Editing a nanobody against the sulfur carrier protein ThiS

A proline sitting in a loop just beyond two valines was the landmark of this site on ThiS, a small sulfur carrier protein from Actinomycetes. The rest of the site spread over neighbouring strands and loops, mixing nonpolar side chains with a few charged ones. The binder was a nanobody (VHH) of 114 residues. Every structure here was computed, and every statement about binding came from a prediction about the interface, with nothing measured.

Target sequence: MKPSPDTVRTGPAVSVNGETRSLARDTTLAELVATLSASPSGVAAAVNESVVPRGEWHRTTLTDGDRVEVLTAVQGG

Starting nanobody: QVQLVETGGGLVQPGGSLRLSCTASGFSLSHSILTWYRQAPGKQRELVAVIDTGDGSTNYTDSVRGRFTISRDNTKNMVYLQMNSLKPEDTAVYYCNVYGVSSWGQGTQVTVSS

Predicted complex (target, then binder):
């Protein structure tokens, strides 16, 4: 039977807006944002107090202990 | 030399308003991502607002949404943070920053107290 517990690799644990998330290894910021918003339009993201331009999300790999802040557009009533 | 200077802080009563300014020198804001952060005593610096001057998009943290407005004036190389309906929990040193600039300025103190 697979999988073997001894070969399980946990990806990095990051903070996203103060909540811990476990990610697959080599998860990019683009992939993380896609889980939070259906559209990247109107989204800003920062890693460790450094804003990351949207064009760089795809090559920004998240590592264990990263602090991610994601600001999305939300219409209030 | 690249420089960002924050001004406009002060003491204000709850419910009051302040407008912070961030003046840039040494570079053009026309294709920049500008941020406002704040740091209250004993807390981590937190992201408050973002403006992408390339597409004009703005974003806010939930605790200030509907109360704060980030804006820019590219002709004056300035970014503003209009803060309305101020609350004691908004008390902090406010910093502006730009993508690619690794240093932080001195910030401007905002104090909301009766």
């Amino acid at each position: 039977m697979k999988p073997s517990p001894d070969t399980v690799r946990t990806g990095p644990a990051v903070s996203v807006n103060g909540e811990t998330r476990s990610l697959a290894r080599d998860t990019t910021l683009a992939e993380l944002v896609a889980t939070l918003s259906a559209s990247p339009s109107g989204v800003a993201a920062a890693v460790n107090e450094s804003v990351v331009p949207r064009g760089e999300w795809h090559r920004t790999t998240l590592t264990d202990g990263d602090r991610v802040e994601v600001l999305t557009a939300v219409q209030g009533g | 030399q690249v420089q960002l200077v924050e001004t406009g802080g002060g003491l204000v009563q709850p419910g009051g308003s302040l407008r912070l300014s961030c003046t840039a020198s040494g570079f053009s804001l026309s294709h920049s991502i500008l941020t406002w952060y704040r740091q209250a005593p004993g807390k981590q610096r937190e992201l408050v607002a973002v403006i992408d001057t390339g597409d004009g998009s703005t974003n806010y943290t939930d605790s200030v949404r509907g109360r704060f407005t980030i804006s820019r004036d590219n002709t004056k190389n300035m970014v503003y943070l209009q803060m309305n309906s101020l609350k004691p929990e908004d008390t902090a040193v406010y910093y502006c920053n730009v993508y690619g600039v690794s240093s932080w300025g001195q910030g401007t103190q905002v104090t909301v107290s009766s």

Residues are numbered sequentially along each chain, not by an antibody scheme. In the starting model, nanobody I33 and T35 of CDR1 and Y99 of CDR3 gathered around target V51, with I33 and Y99 also resting on the proline, P53, and Y99 hydrogen bonding to target E56. In CDR2, V50 met target A44, N59 lay against target V43, A44 and L71, and D55 formed a salt bridge with target R54. The framework took part too: Y37 and R65 hydrogen bonded to the target backbone at E49 and T72, while R45 and L47 made backbone hydrogen bonds with target R67 and E69.

Each trial applied an edit to the best design so far, called the reference, and was judged against it. The starting nanobody was the first reference.

Trial 1. N59L, in CDR2, was predicted to leave the stability of the complex about where it was. The asparagine had touched target V43, A44 and L71, and the leucine kept these while reaching G42, T72 and A73 as well. A hydrocarbon side chain looked like a natural match for this largely nonpolar patch, but wider coverage brought no evident gain, and the edit was not kept.

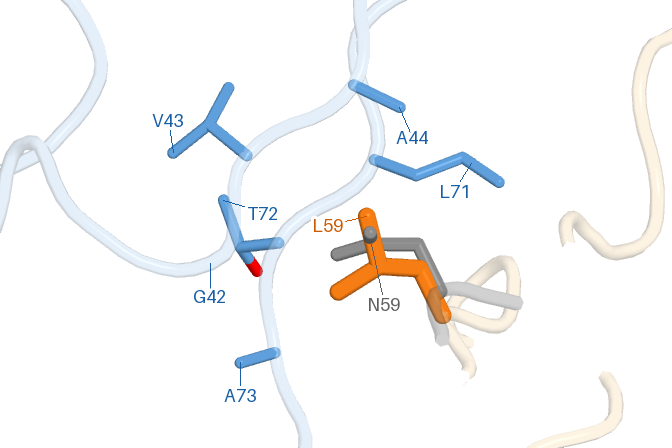
N59L, with the old side chain in gray, the new one in orange and target G42, V43, A44, L71, T72 and A73 in blue. Only one of the repeated predictions is pictured each time, with dashes for its possible hydrogen bonds; the text counts only contacts that most of the models share.

Trial 2. N59V was predicted to stabilize the complex. Like the asparagine, valine met target A44 and L71, and it added G42 and T72 while V43 dropped out of its regular contacts. Since leucine had touched more of the target without benefit, nonpolar character alone was an unlikely explanation. Valine is shorter and branches close to the backbone, so it may have fitted the patch with less adjustment. This design became the reference.

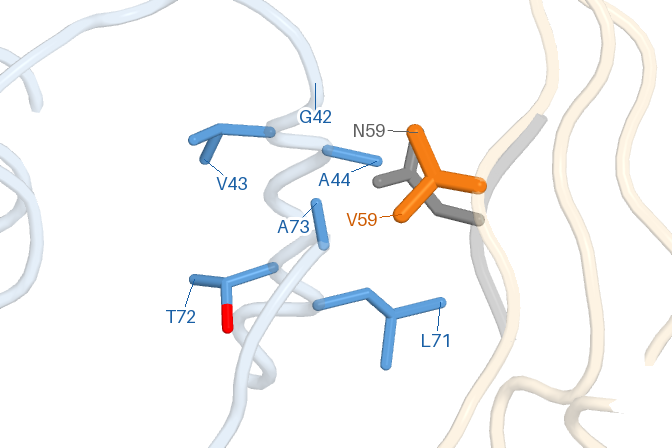
N59V beside target G42, V43, A44, L71, T72 and A73.

Trial 3. I33P, in CDR1, made no appreciable difference to predicted stability. The proline lay against target V51 and P53, just as the isoleucine had. Around it, nanobody L47 and V50 picked up contacts with target V51, and Y99 with target V52. A compact hydrocarbon ring could apparently stand in for isoleucine on this nonpolar surface, though it offered no advantage, and I33 stayed.

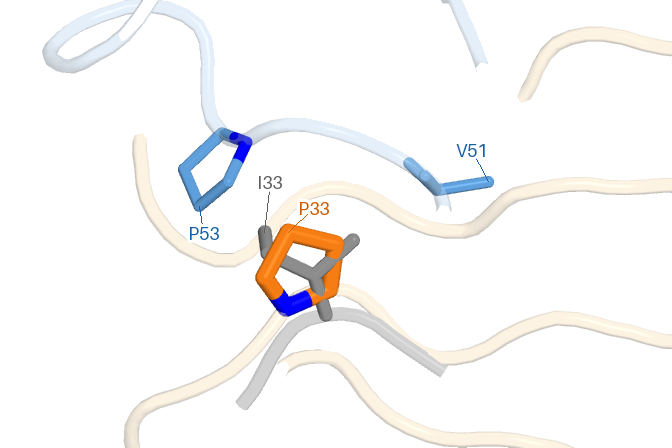
I33P with target V51 and P53.

Trial 4. With T35V, also in CDR1, the complex was predicted to be about as stable as before. The edit exchanged a hydroxyl for a methyl group while preserving the shape of the side chain, and both residues touched only target V51. Making that contact more hydrophobic earned nothing in this setting, so the threonine was retained.

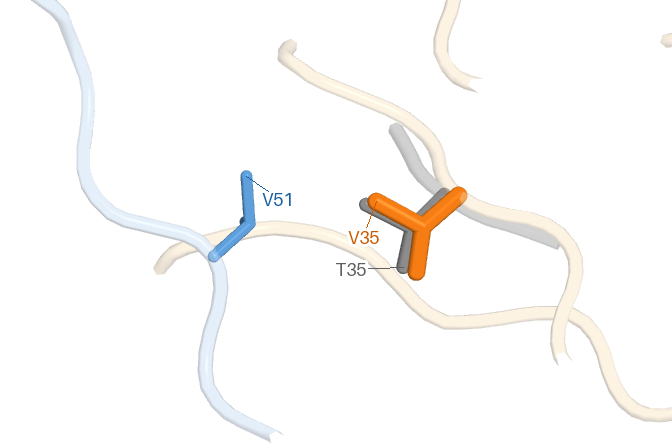
T35V next to target V51.

Trial 5. Y99M, in CDR3, was predicted to destabilize the complex severely. The tyrosine had covered both target V51 and P53, whereas the methionine reached only P53, and nanobody I33 lost its own contact with that proline. The damage may therefore have involved a disturbance of the whole cluster around this target loop, extending beyond the edited side chain. The edit was discarded.

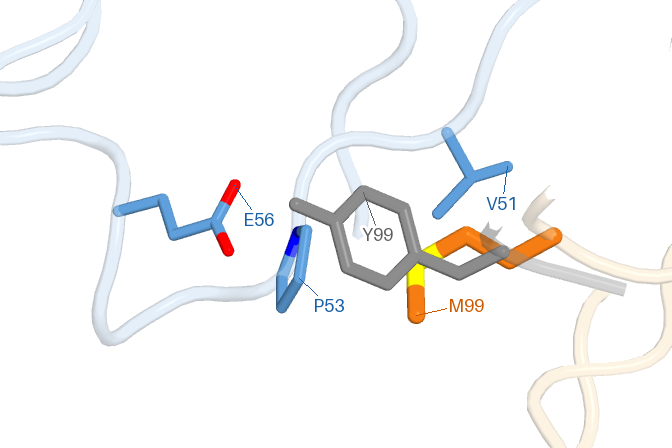
Y99M with target V51, P53 and E56.

Trial 6. V50P, in CDR2, was predicted to destabilize the complex. The valine had rested on target A44, and the proline left it for target V51. Nanobody Y37 gained a hydrogen bond to the backbone of target S50 and Y99 touched target V52, but R65 lost its hydrogen bond to the backbone of target T72. Proline restricts the main chain and lacks an amide hydrogen, so it may have shifted the nanobody away from the A44 and T72 side of the site. V50 remained.

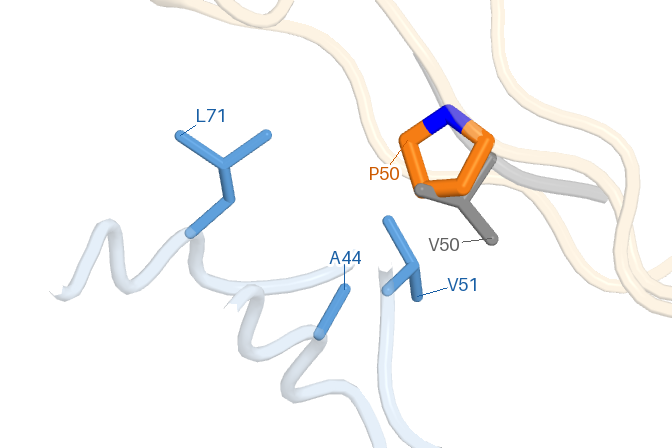
V50P among target A44, V51 and L71.

Trial 7. For L29I, in CDR1, the prediction was a more stable complex. Neither the leucine nor the isoleucine made a lasting contact with ThiS, so the contacts did not explain the gain. One possibility was that moving the branch point of the side chain altered how CDR1 settled against the rest of the nanobody. The edit was carried forward, giving a reference with L29I+N59V.

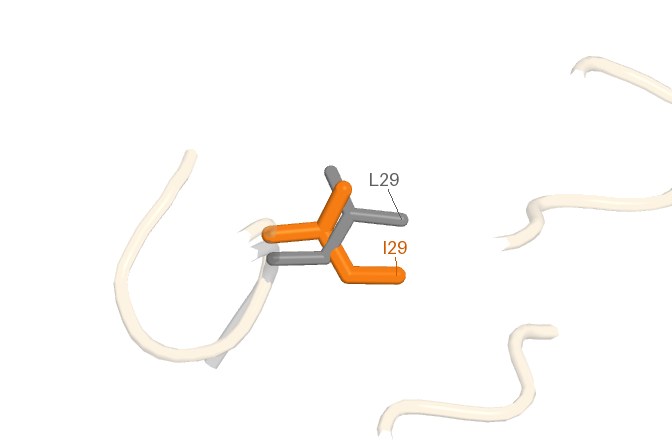
L29I, with no target residue near enough to be drawn.

Trial 8. Y99W was predicted to destabilize the complex. The tryptophan kept target P53 but exchanged V51 for V52, while nanobody L47 and V50 came into contact with V51. The larger ring system seemed to sit differently on the loop, and being aromatic was evidently not enough to replace the tyrosine. It was not adopted.

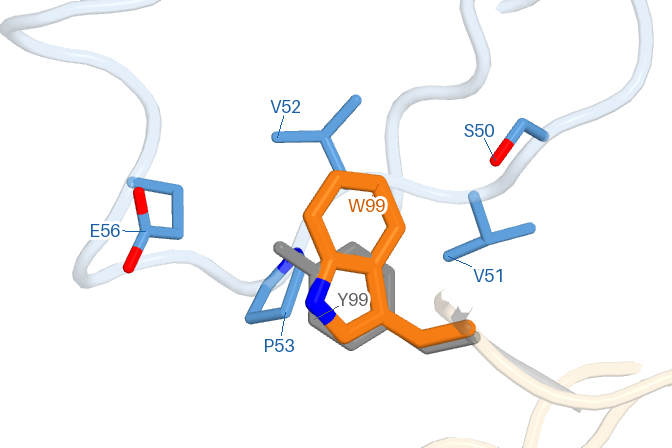
Y99W alongside target S50, V51, V52, P53 and E56.

Trial 9. Y99H left the predicted stability essentially unchanged. Histidine preserved the tyrosine's contacts with target V51 and P53 and added a hydrogen bond to the backbone of V51. A smaller, polar ring could thus occupy the same place, although its new bond did not translate into a net gain. The reference kept its tyrosine.

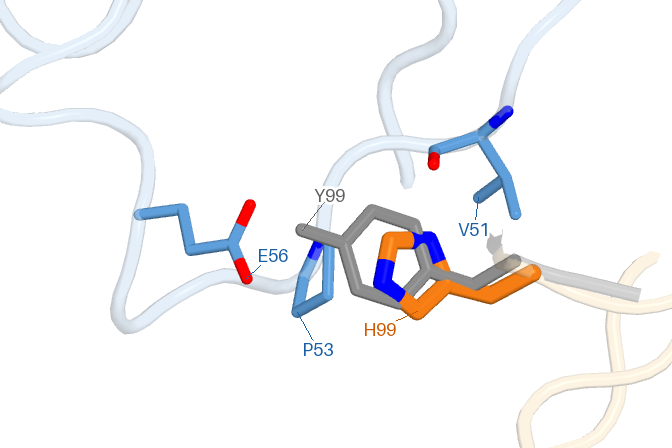
Y99H with target V51, P53 and E56.

Trial 10. Y99E was predicted neither to stabilize nor to destabilize the complex appreciably. The glutamate only grazed target V51 and P53, where the tyrosine had made full contact, and nanobody V59 lost a contact with target V43. One might have expected a penalty for thinner packing and for a negative charge in the vicinity of target E56. The contacts did not show why none appeared, and the edit was set aside.

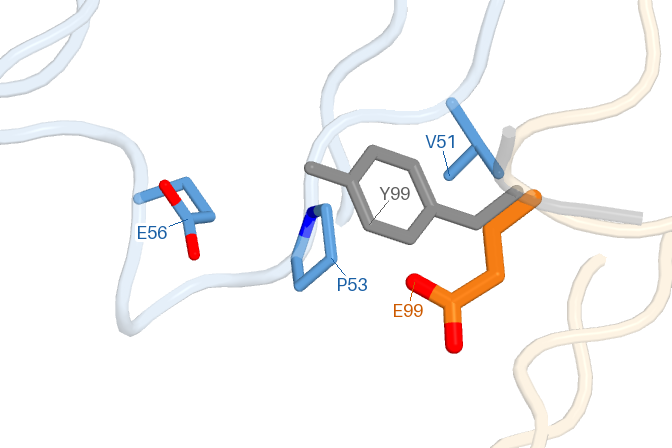
Y99E near target V51, P53 and E56.

Trial 11. Y99N was predicted to make the complex less stable. The short amide gave up most of the tyrosine's contact with target V51 and P53. It was tempting to blame that loss, but glutamate had been just as distant at no apparent cost, so lost contact could not be the whole explanation. The reference did not change.

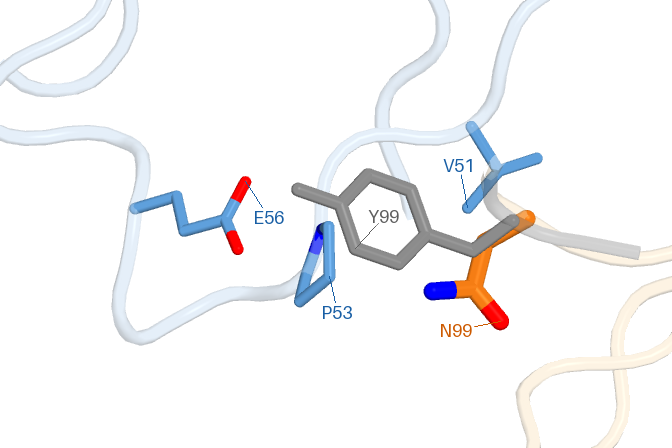
Y99N near target V51, P53 and E56.

Trial 12. Y99Q came out level with the reference in predicted stability. One methylene longer than asparagine, glutamine reached target V51 and P53 as the tyrosine did. Taken together, the variants here suggested a preference for a polar group on a side chain of moderate reach, with asparagine too short, tryptophan too bulky and methionine insufficiently polar. That was only an inference, and since no substitute had surpassed it, Y99 stayed.

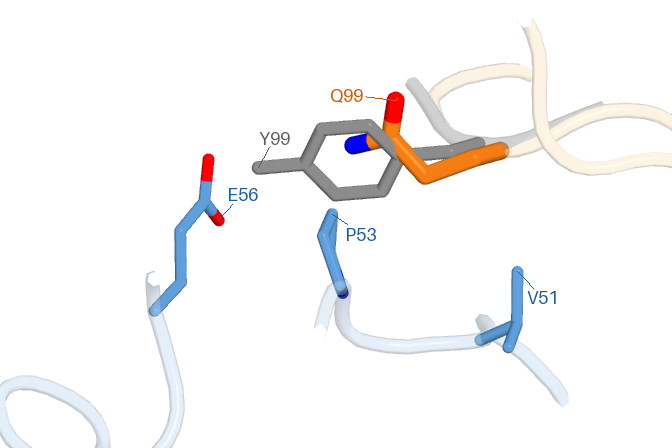
Y99Q with target V51, P53 and E56.

Trial 13. T35V, now applied to the reference containing L29I, was predicted to destabilize the complex. Position 35 again touched target V51 before and after the edit, and the changes lay elsewhere. Nanobody Y37 gave up its hydrogen bond to the backbone of target E49 and instead contacted and hydrogen bonded to target E69, while R45 came against E49. The rearrangement of Y37 may have been the cost. Because the same edit had been neutral in trial 4, its effect seemed to depend on the surrounding design, and it was again left out.

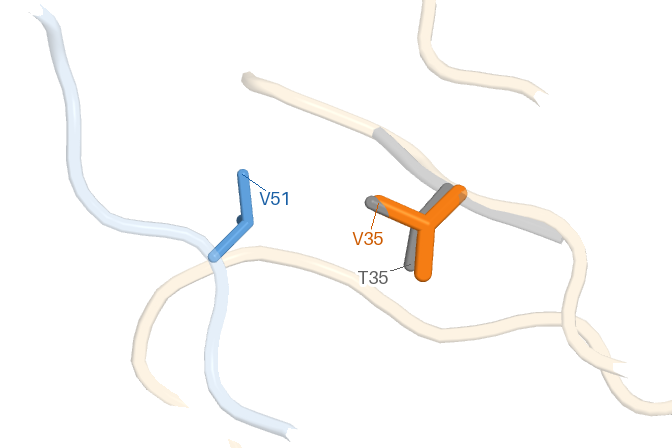
T35V next to target V51.

Trial 14. L34G, in CDR1, was predicted to stabilize the complex. Position 34 did not engage the target as either leucine or glycine, but it lay between I33 and T35, both of which did. After the edit, nanobody R45 lay against target E49 and V59 lost contact with target V43. Removing the side chain may have let its neighbours settle differently, though the contacts gave no clear cause, as the R45 contact had also appeared in the unfavourable trial 13. The reference now carried L29I+L34G+N59V.

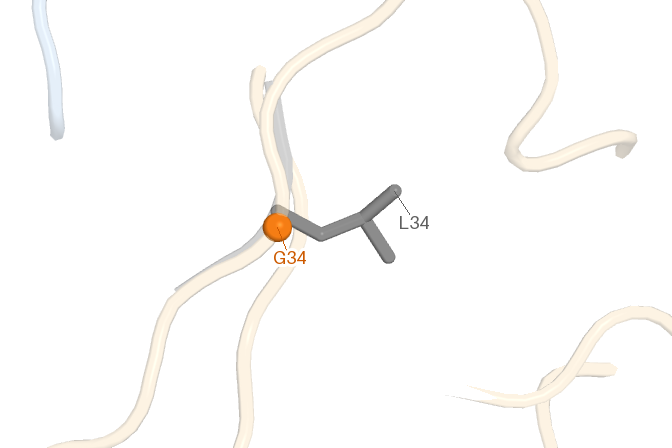
L34G, with no target residue close enough to appear.

Trial 15. V59P was predicted to lower the stability of the complex. Proline kept the valine's contacts with target A44, L71 and T72 and traded G42 for V43. Several polar interactions appeared: a salt bridge from nanobody D55 to target R54, a backbone-to-backbone hydrogen bond from Y60 to target T72, and a hydrogen bond from R65 to that same threonine. Meanwhile nanobody R45 came away from target E49. The added bonds did not rescue the design, perhaps because the ring strained the local backbone, and V59 was retained.

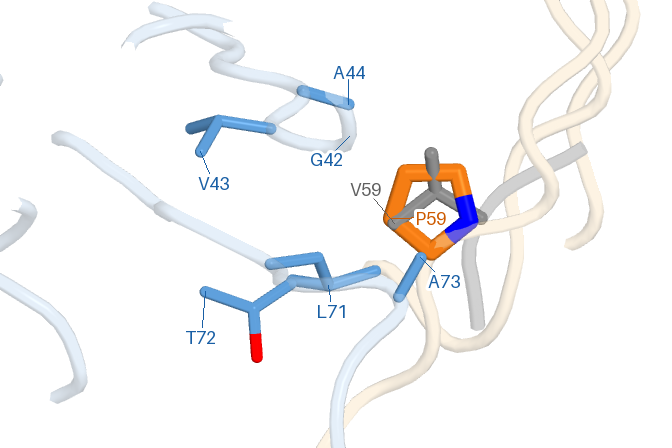
V59P beside target G42, V43, A44, L71, T72 and A73.

Trial 16. S102N, in CDR3, had no discernible effect on predicted stability. Neither residue was in sustained contact with ThiS, and exchanging one small polar side chain for another outside the interface plausibly changed little. The serine stayed.

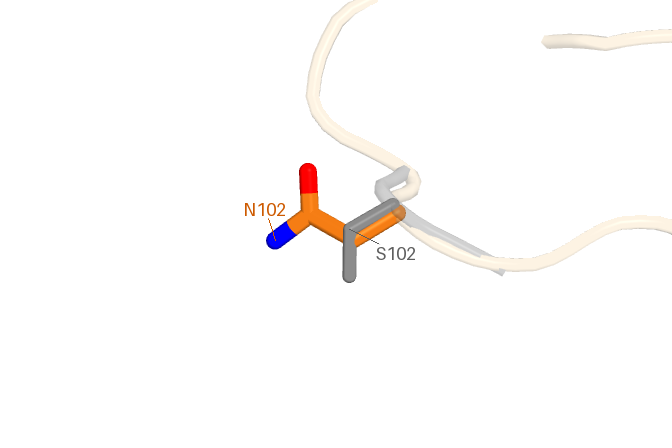
S102N, with no target residue within drawing range.

Trial 17. I33N was predicted to destabilize the complex by a wide margin. The isoleucine had spanned target V51 and P53, but the asparagine held only V51. Nanobody Y99 lost its hydrogen bond to target E56 and R45 its contact with target E49, while V50 gained a contact with target V51. Since proline had kept both original contacts and been tolerated, position 33 appeared to need a nonpolar surface that reached P53. The edit was rejected.

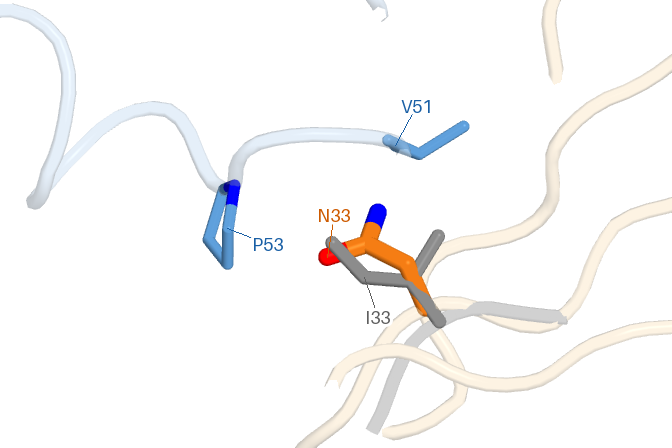
I33N with target V51 and P53.

Trial 18. V59N, which restored the starting residue, was predicted to destabilize the complex. The asparagine still met target A44 and L71 but lost the valine's contacts with G42 and T72. This mirrored trial 2 in a design that had since acquired L29I+L34G, strengthening the inference that a compact, branched hydrocarbon suited this patch. The valine was kept.

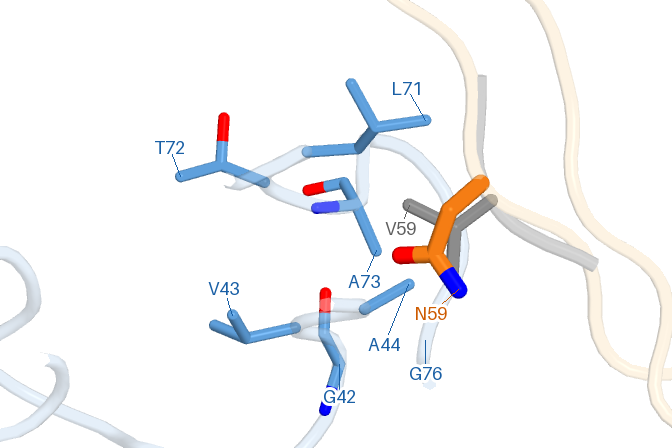
V59N among target G42, V43, A44, L71, T72, A73 and G76.

The best design overall was the one from trial 14, carrying L29I+L34G+N59V. It was predicted to form a far more stable complex than the starting nanobody, and its interface was modelled with confidence.

Final nanobody: QVQLVETGGGLVQPGGSLRLSCTASGFSISHSIGTWYRQAPGKQRELVAVIDTGDGSTVYTDSVRGRFTISRDNTKNMVYLQMNSLKPEDTAVYYCNVYGVSSWGQGTQVTVSS

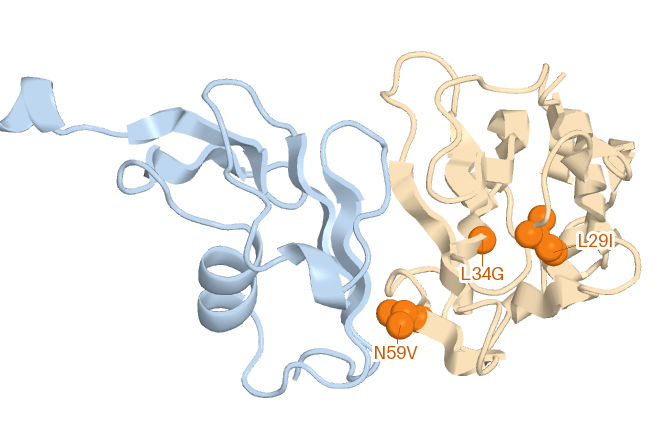
The whole final complex, with the target in pale blue, the nanobody in pale orange and the side chains that differ from the start as orange spheres.

The predictions favoured a binder that covered both nonpolar patches of this site. At target V51 and P53, that meant a nonpolar residue at nanobody position 33, isoleucine or proline, with threonine the safer choice at 35. Position 99 did well with tyrosine, which also hydrogen bonded to target E56, and it tolerated histidine, glutamine and glutamate. At the patch around target A44 and L71, valine was preferred at both 50 and 59, the latter also reaching G42 and T72.

The framework supplied much of the remaining interface, although it was never edited. Nanobody Y37, R45 and W104 surrounded target E49, with R45 forming a salt bridge. R45 and L47 made backbone hydrogen bonds with target R67 and E69, Q44 lay against R67, L47 and T61 met L71, and R65 bonded to the target backbone at T72 and A73.

The predictions argued against asparagine at 33 or 59, proline at 50 or 59, and methionine, tryptophan or asparagine at 99, with the heaviest penalties where position 33 lost its hold on target P53. They did not reward extra contacts or hydrogen bonds as such. They did favour isoleucine at 29 and glycine at 34, neither of which contacted ThiS, so the CDR1 residues behind the binding surface deserved attention too.